# Minibinder variants against 8-oxo-dGTP diphosphatase

The target was 8-oxo-dGTP diphosphatase from Lactiplantibacillus.

Target sequence: MVQIIAHTLVTAGHDILILKRNQVEHGRPNVDASYWDLPGGCALANELPQVAAKRECWEETGLKVQTERVIWEDSTFDKAKNQVYTRLVYSAQAFVTRPTVNLDLTEHMAFLWMKPELILTNIRIVPYLKPILTRLV

Starting binder: GIKLTVFRTVESGDISDEDLKDIGREVYNAVAEVAKTKSKEGVRKYFDELKEGFISIDFKLEFL

Backbone model:
């Protein structure tokens, strides 16, 4: 059985939305604590991946977005959990040029709107995101 | 109150002054929001953790 992780690459003008994870989550150290990531998370049981991407974006940031298409897929095998994870990244547009983010601080500590080229050179991002942003510059 | 200074490190050659100011403003807003509810020690811990996510940009935080 494959676990889907669904993300949104939310664009407003030339900027994309990135979130920084808390170092401690649910009393445990976060694996990618120092890294910035896209909104997203695991799809629920019987949840379509596109629905999961939109739900996670809304839960984490308060943004309602229109997802467009899958722009990236990768898969990994977590040996400790004996689990295949498939990551899907959807392109998405915000309804306004600079939308108000209402960050859910239980999982993330900060957000930024930033041009992809500046992210690649100035921000410590999760590994999967680097090739995605490289295609956008 | 707080004062946040933003500056390039040696490796940030392509960032404009305008983009640097915009990043500084967003980071300032994040730290200022936390400062509404946390002690100076709590704000410092948050700030130090936040800084770890940047490569070519650094920040200085002062309490006024």

All structures and effects described here came from computational prediction, not from measurement.

## 1. I55Y

In a binder loop, I55 lay against target N122, I123 and R124 and shared a backbone hydrogen bond with N122. The tyrosine design scored below the start and was dropped. Y55 kept those contacts and added hydrogen bonds to the target backbone at L120 and T121, but binder G53 lost its bond to target W36. Fitting the ring may have displaced the neighbouring backbone.

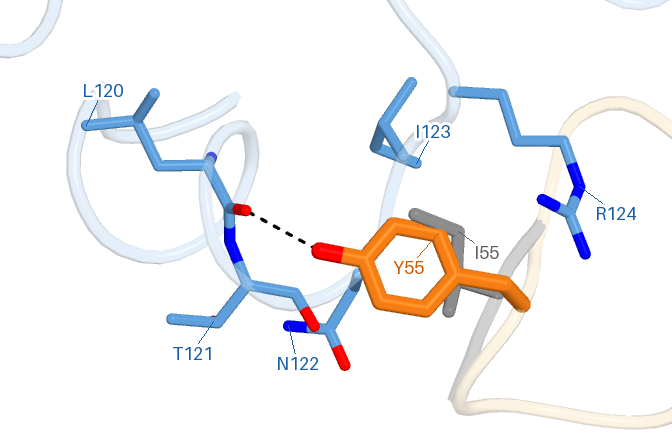
I55Y, with the old side chain in gray, the new one in orange and target residues L120 to R124 in blue. The close-ups each come from a single predicted structure, whose polar contacts are dashed; the text goes by what most predictions agree on, which may be fewer bonds.

## 2. I55M

The same isoleucine, resting on target N122 to R124, became methionine. This design scored about level with the start, so I55 stayed. M55 preserved the backbone bond and also reached target T121, suggesting that a flexible nonpolar chain fitted but gained little from its extra reach.

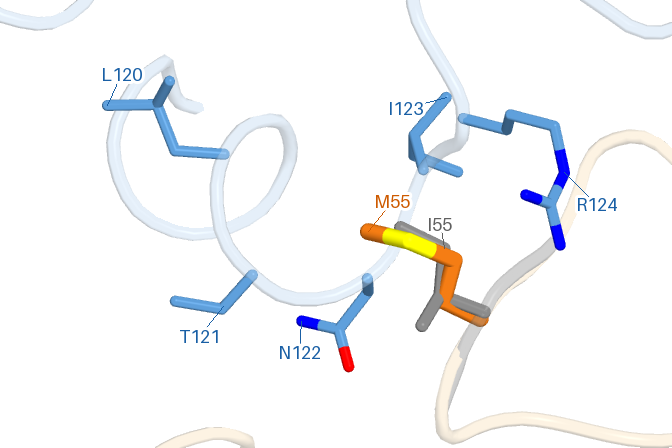
I55M beside target residues L120 to R124.

## 3. E52W

E52, in the binder's second helix, hydrogen-bonded to target Q23 and S34 through its side chain and to R124 through its backbone. Tryptophan was predicted to diminish binding sharply relative to the start. The binder could no longer be placed reliably, perhaps because the bulky ring could not take over glutamate's polar contacts.

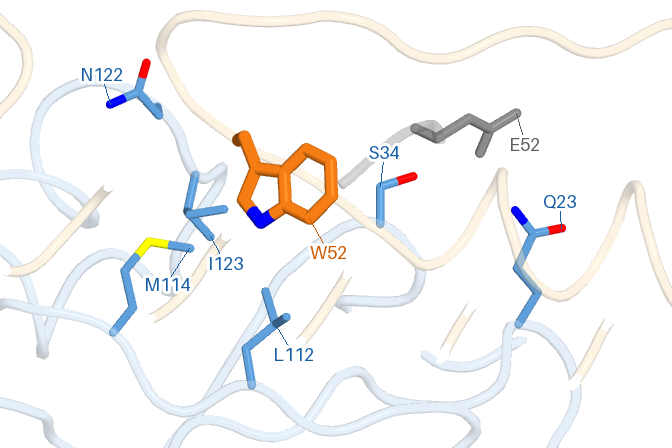
E52W laid onto the earlier design's pose, near target Q23, S34, N122 and I123.

## 4. G53L+F54Y

Binder G53 ended the second helix, its backbone hydrogen-bonded to target W36 and R124. Next to it, loop residue F54 nestled against target W36, L112 and I123. Together, the replacements scored far below the start, and no dependable bound arrangement emerged. Leucine may have crowded the backbone, or the tyrosine hydroxyl may have suited the nonpolar patch poorly; the two effects could not be separated.

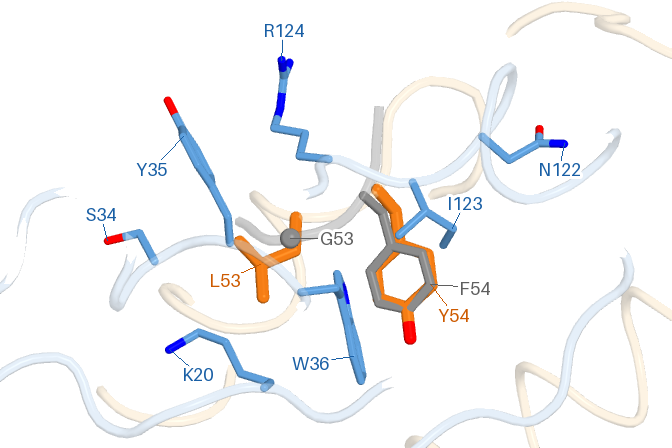
G53L+F54Y among target K20, S34 to W36 and N122 to R124.

## 5. L50H

From the binder's second helix, L50 made nonpolar contact with target W36 and M109. With histidine there, the design scored far below the start. Its placement was uncertain, but a polar ring was plausibly a poor substitute for leucine against two hydrophobic side chains.

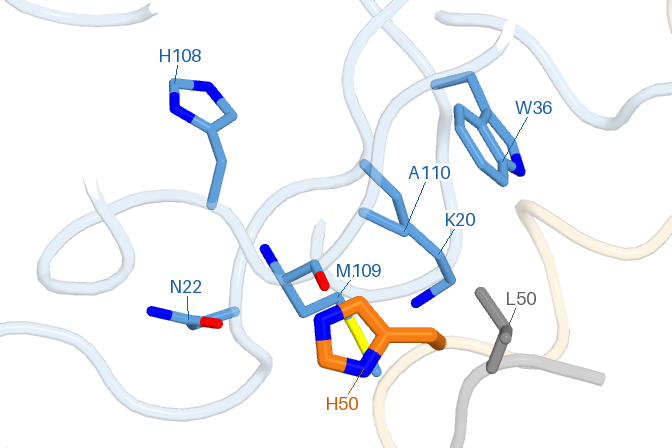
L50H laid onto the earlier design's pose, with target residues including W36 and M109.

## 6. S12A+G53I

Binder loop residue S12 had no consistent partner, while the G53 backbone bonded to target W36 and R124. The pair was predicted to diminish binding greatly compared with the start, and gave no trustworthy pose. A branched side chain at the closely held position 53 seemed the likelier cause, though neither replacement was tried alone.

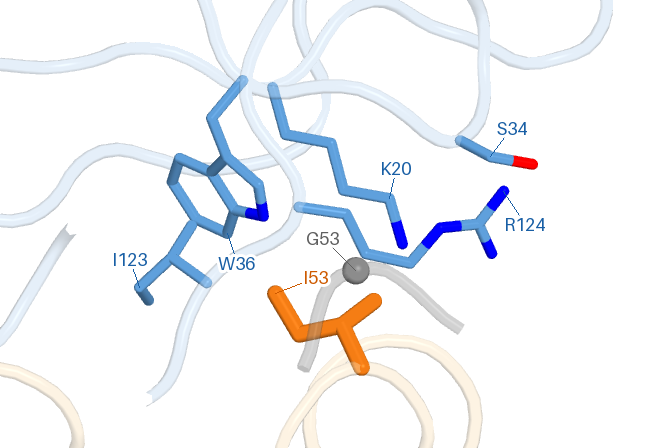
G53I with target K20, S34, W36, I123 and R124.

## 7. Y46W+I55Y

Y46, in the binder's second helix, leaned on target M109 and hydrogen-bonded to its backbone; binder I55 lay along target N122 to R124. This design scored far below the start. W46 kept the tyrosine's contacts, and Y55 again bonded to target L120 and T121. However, binder E49 and G53 lost their backbone bonds to target K20 and W36, respectively. Two enlarged side chains together may have unseated the segment between them.

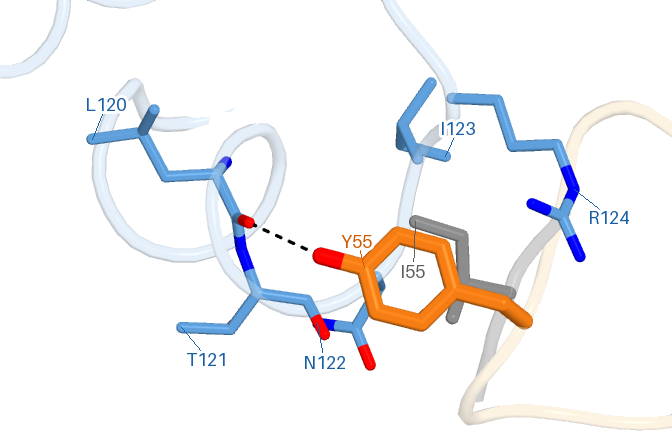
I55Y in the double replacement, beside target L120 to R124.

## 8. Y46I

Isoleucine replaced binder Y46, which had touched both the side chain and the backbone of target M109. Predicted binding was essentially unchanged, and the start remained the best design so far. I46 still touched M109, without the hydrogen bond, while binder D19, L50 and S56 lost their respective contacts with target K115, W36 and T121. Covering M109 apparently mattered more than bonding to it.

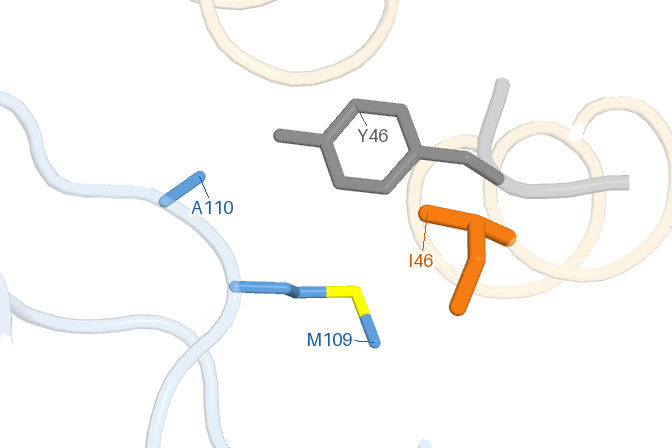
Y46I next to target M109 and A110.

## 9. Y46W

Binder Y46, the partner of target M109, became tryptophan, this time alone. The design scored above the start, and W46 was carried forward. It lay against M109 without the hydrogen bond. Binder D14 gained contacts with target L118, T121 and N122, while binder I15 left L118 and the salt bridges to target K115 and R98 disappeared. The broader ring may have covered methionine better, although so many shifts left the cause unclear. Any such benefit had not carried over to the pairing with I55Y.

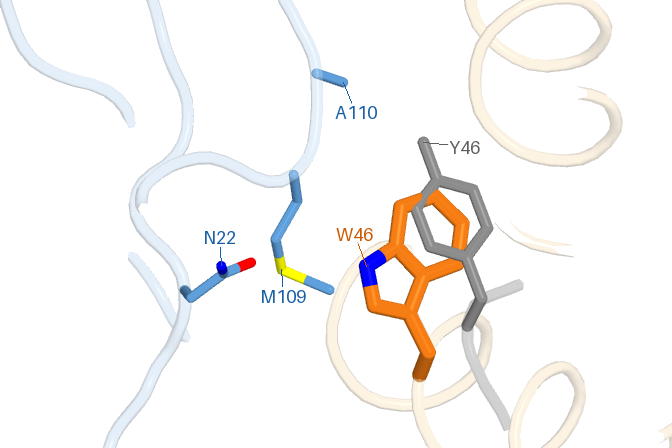
Y46W with target N22, M109 and A110.

## 10. V34I+G53W

V34, in the binder's first helix, had no lasting target contact, whereas the G53 backbone held target W36 and R124. The combination scored far below the best design so far. I34 only grazed target L105. W53 kept both backbone bonds and spread over target K20, S34, Y35 and R124. These added contacts did not explain the drop; one possibility was strain in a backbone shape better suited to glycine.

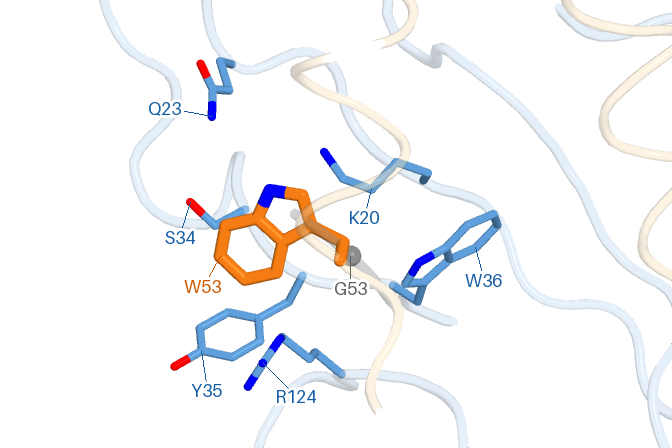
G53W amid target K20, Q23, S34 to W36 and R124.

## 11. G53R

Arginine alone replaced binder G53, which had met target W36 and R124 through its backbone. This was predicted to diminish binding severely relative to design 9, and no reliable pose was found. Every design with a side chain here, whether aliphatic, aromatic or charged, had fared badly, suggesting a need for glycine's small size or backbone freedom.

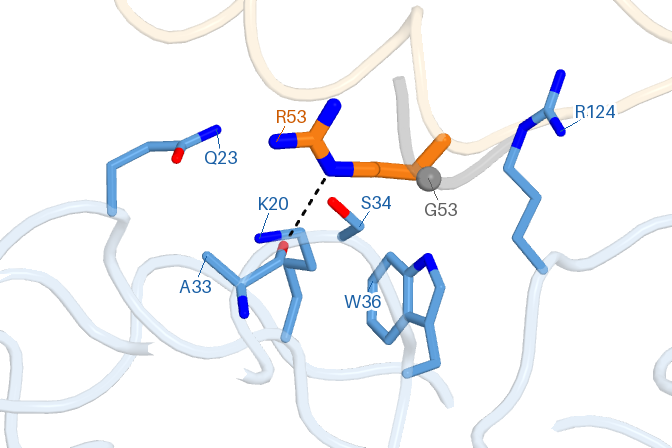
G53R near target K20, Q23, A33, S34, W36 and R124.

## 12. E52K+I57K

In the best design so far, binder E52 made only a backbone bond to target R124, and I57, in the binder's second strand, brushed target N122. With two lysines, the design scored far below its parent. The binder adopted a different pose in which neither lysine found a steady partner. Added positive charge near target R124 may have been unfavorable, but neither replacement could be blamed individually.

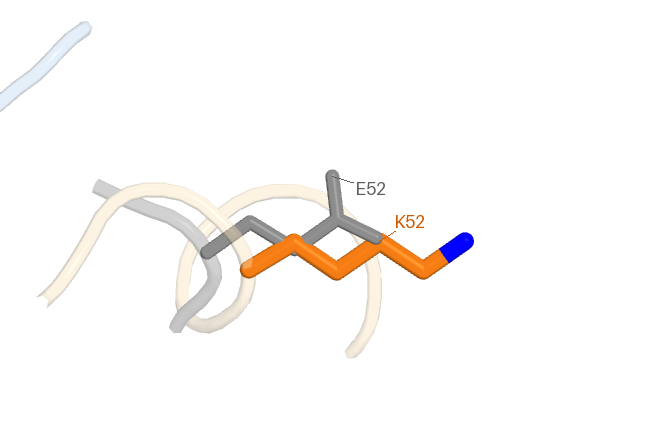
E52K, with the old binder laid onto the new pose and no target residue near enough to draw.

## 13. S56N

Binder loop residue S56 hydrogen-bonded to target N122 in design 9. Asparagine was predicted to boost binding, and N56 joined W46 in the best design so far. N56 bonded to the backbone of target T121. Binder I23 reached target N122, and binder E26 regained its salt bridge to target R98 and touched M114, while binder D14 lost its contacts. The longer amide may have let the loop and first helix settle more favorably.

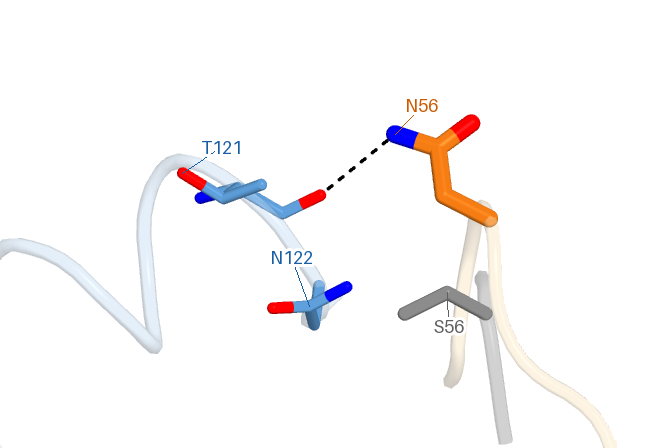
S56N beside target T121 and N122.

## 14. E26Q+W46Y

E26, in the binder's first helix, paired with target R98 and touched M114. Binder W46 rested on target M109 and by now also bonded to its backbone. The design scored above the best design so far, and both replacements were kept.

Q26 lay against target L112 and W113 and hydrogen-bonded to the W113 backbone, while binder D22 took over the R98 salt bridge. The restored Y46 kept both M109 contacts, though a few others lapsed, including the bond from binder G53 to target W36. A neutral amide may have suited this partly nonpolar surface better than a charge, but E26Q was never tried alone.

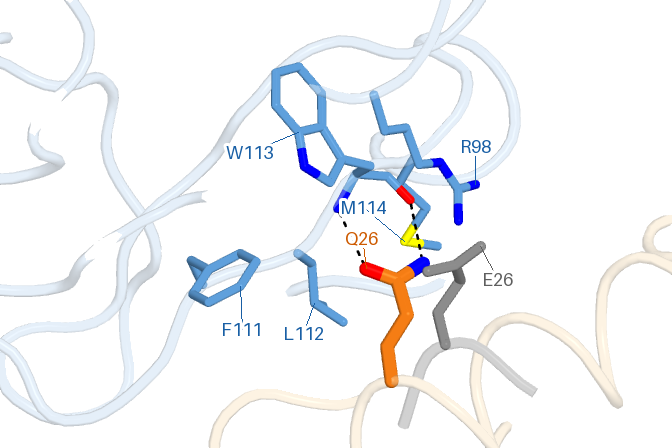
E26Q with target R98 and F111 to M114.

## 15. D19E

In the binder's first helix, D19 formed a salt bridge with target K115 and touched L118. Glutamate scored on a par with the best design so far and was not adopted. E19 kept both contacts, although binder E52 lost its bond to target S34. Either length of acidic side chain seemed able to reach the flexible lysine.

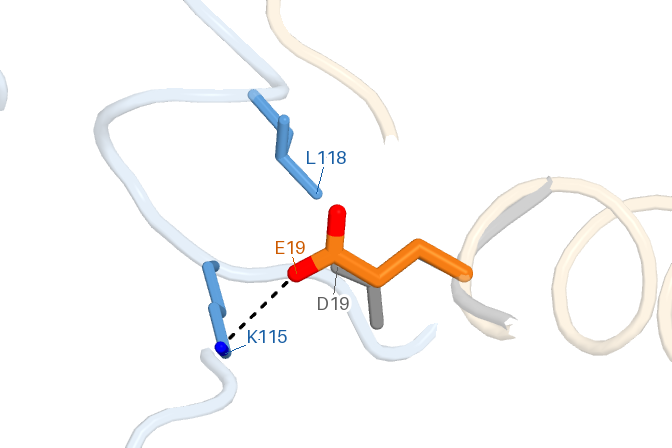
D19E beside target K115 and L118.

## 16. Q26W

Binder Q26, which touched target L112 and W113 and bonded to the latter's backbone, became tryptophan. The result scored far below the best design so far. W26 lay on target F111 and L112 but lost W113, while binder G53 regained its bond to target W36. The rigid ring probably could not reproduce the amide's fit against the target backbone.

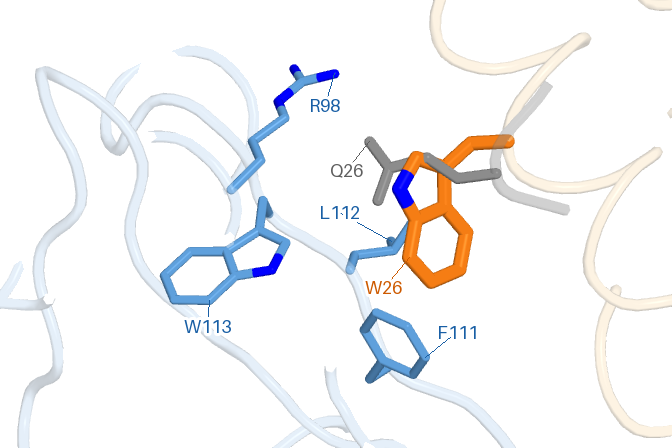
Q26W with target R98 and F111 to W113.

## The best design and what the target favored

Design 14 was the best overall and scored far above the start. With position 46 back to tyrosine, it differed from the start only by E26Q+S56N.

Final binder: GIKLTVFRTVESGDISDEDLKDIGRQVYNAVAEVAKTKSKEGVRKYFDELKEGFINIDFKLEFL

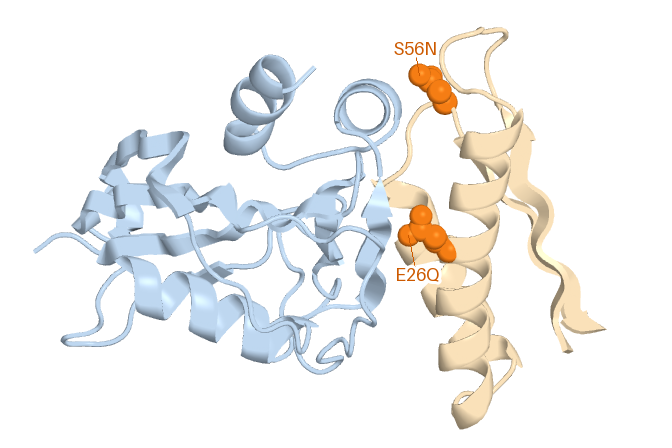
The final complex, with the target in pale blue, the binder in pale orange and the side chains changed by E26Q+S56N as orange spheres.

The predictions favored a close fit along binder positions 49 to 57. That meant leucine at 50 against target W36, glutamate at 52 for target Q23 and S34, glycine at 53 against the backbone of target R124, and phenylalanine at 54 on target W36, L112 and I123. Isoleucine or methionine suited position 55, along target N122 to R124, and asparagine at 56 reached the backbone of target T121.

Elsewhere, the best design placed glutamine at 26 against target W113 and acidic residues at 19 and 22 opposite target K115 and R98. Position 46 accepted tyrosine, isoleucine or tryptophan over target M109, with tryptophan's advantage apparently depending on the rest of the sequence.

The predictions disfavored any side chain tried at 53, tryptophan at 26 or 52, histidine at 50, tyrosine at 55, and paired lysines at 52 and 57. Extra contacts from a larger residue were not in themselves enough to boost predicted binding.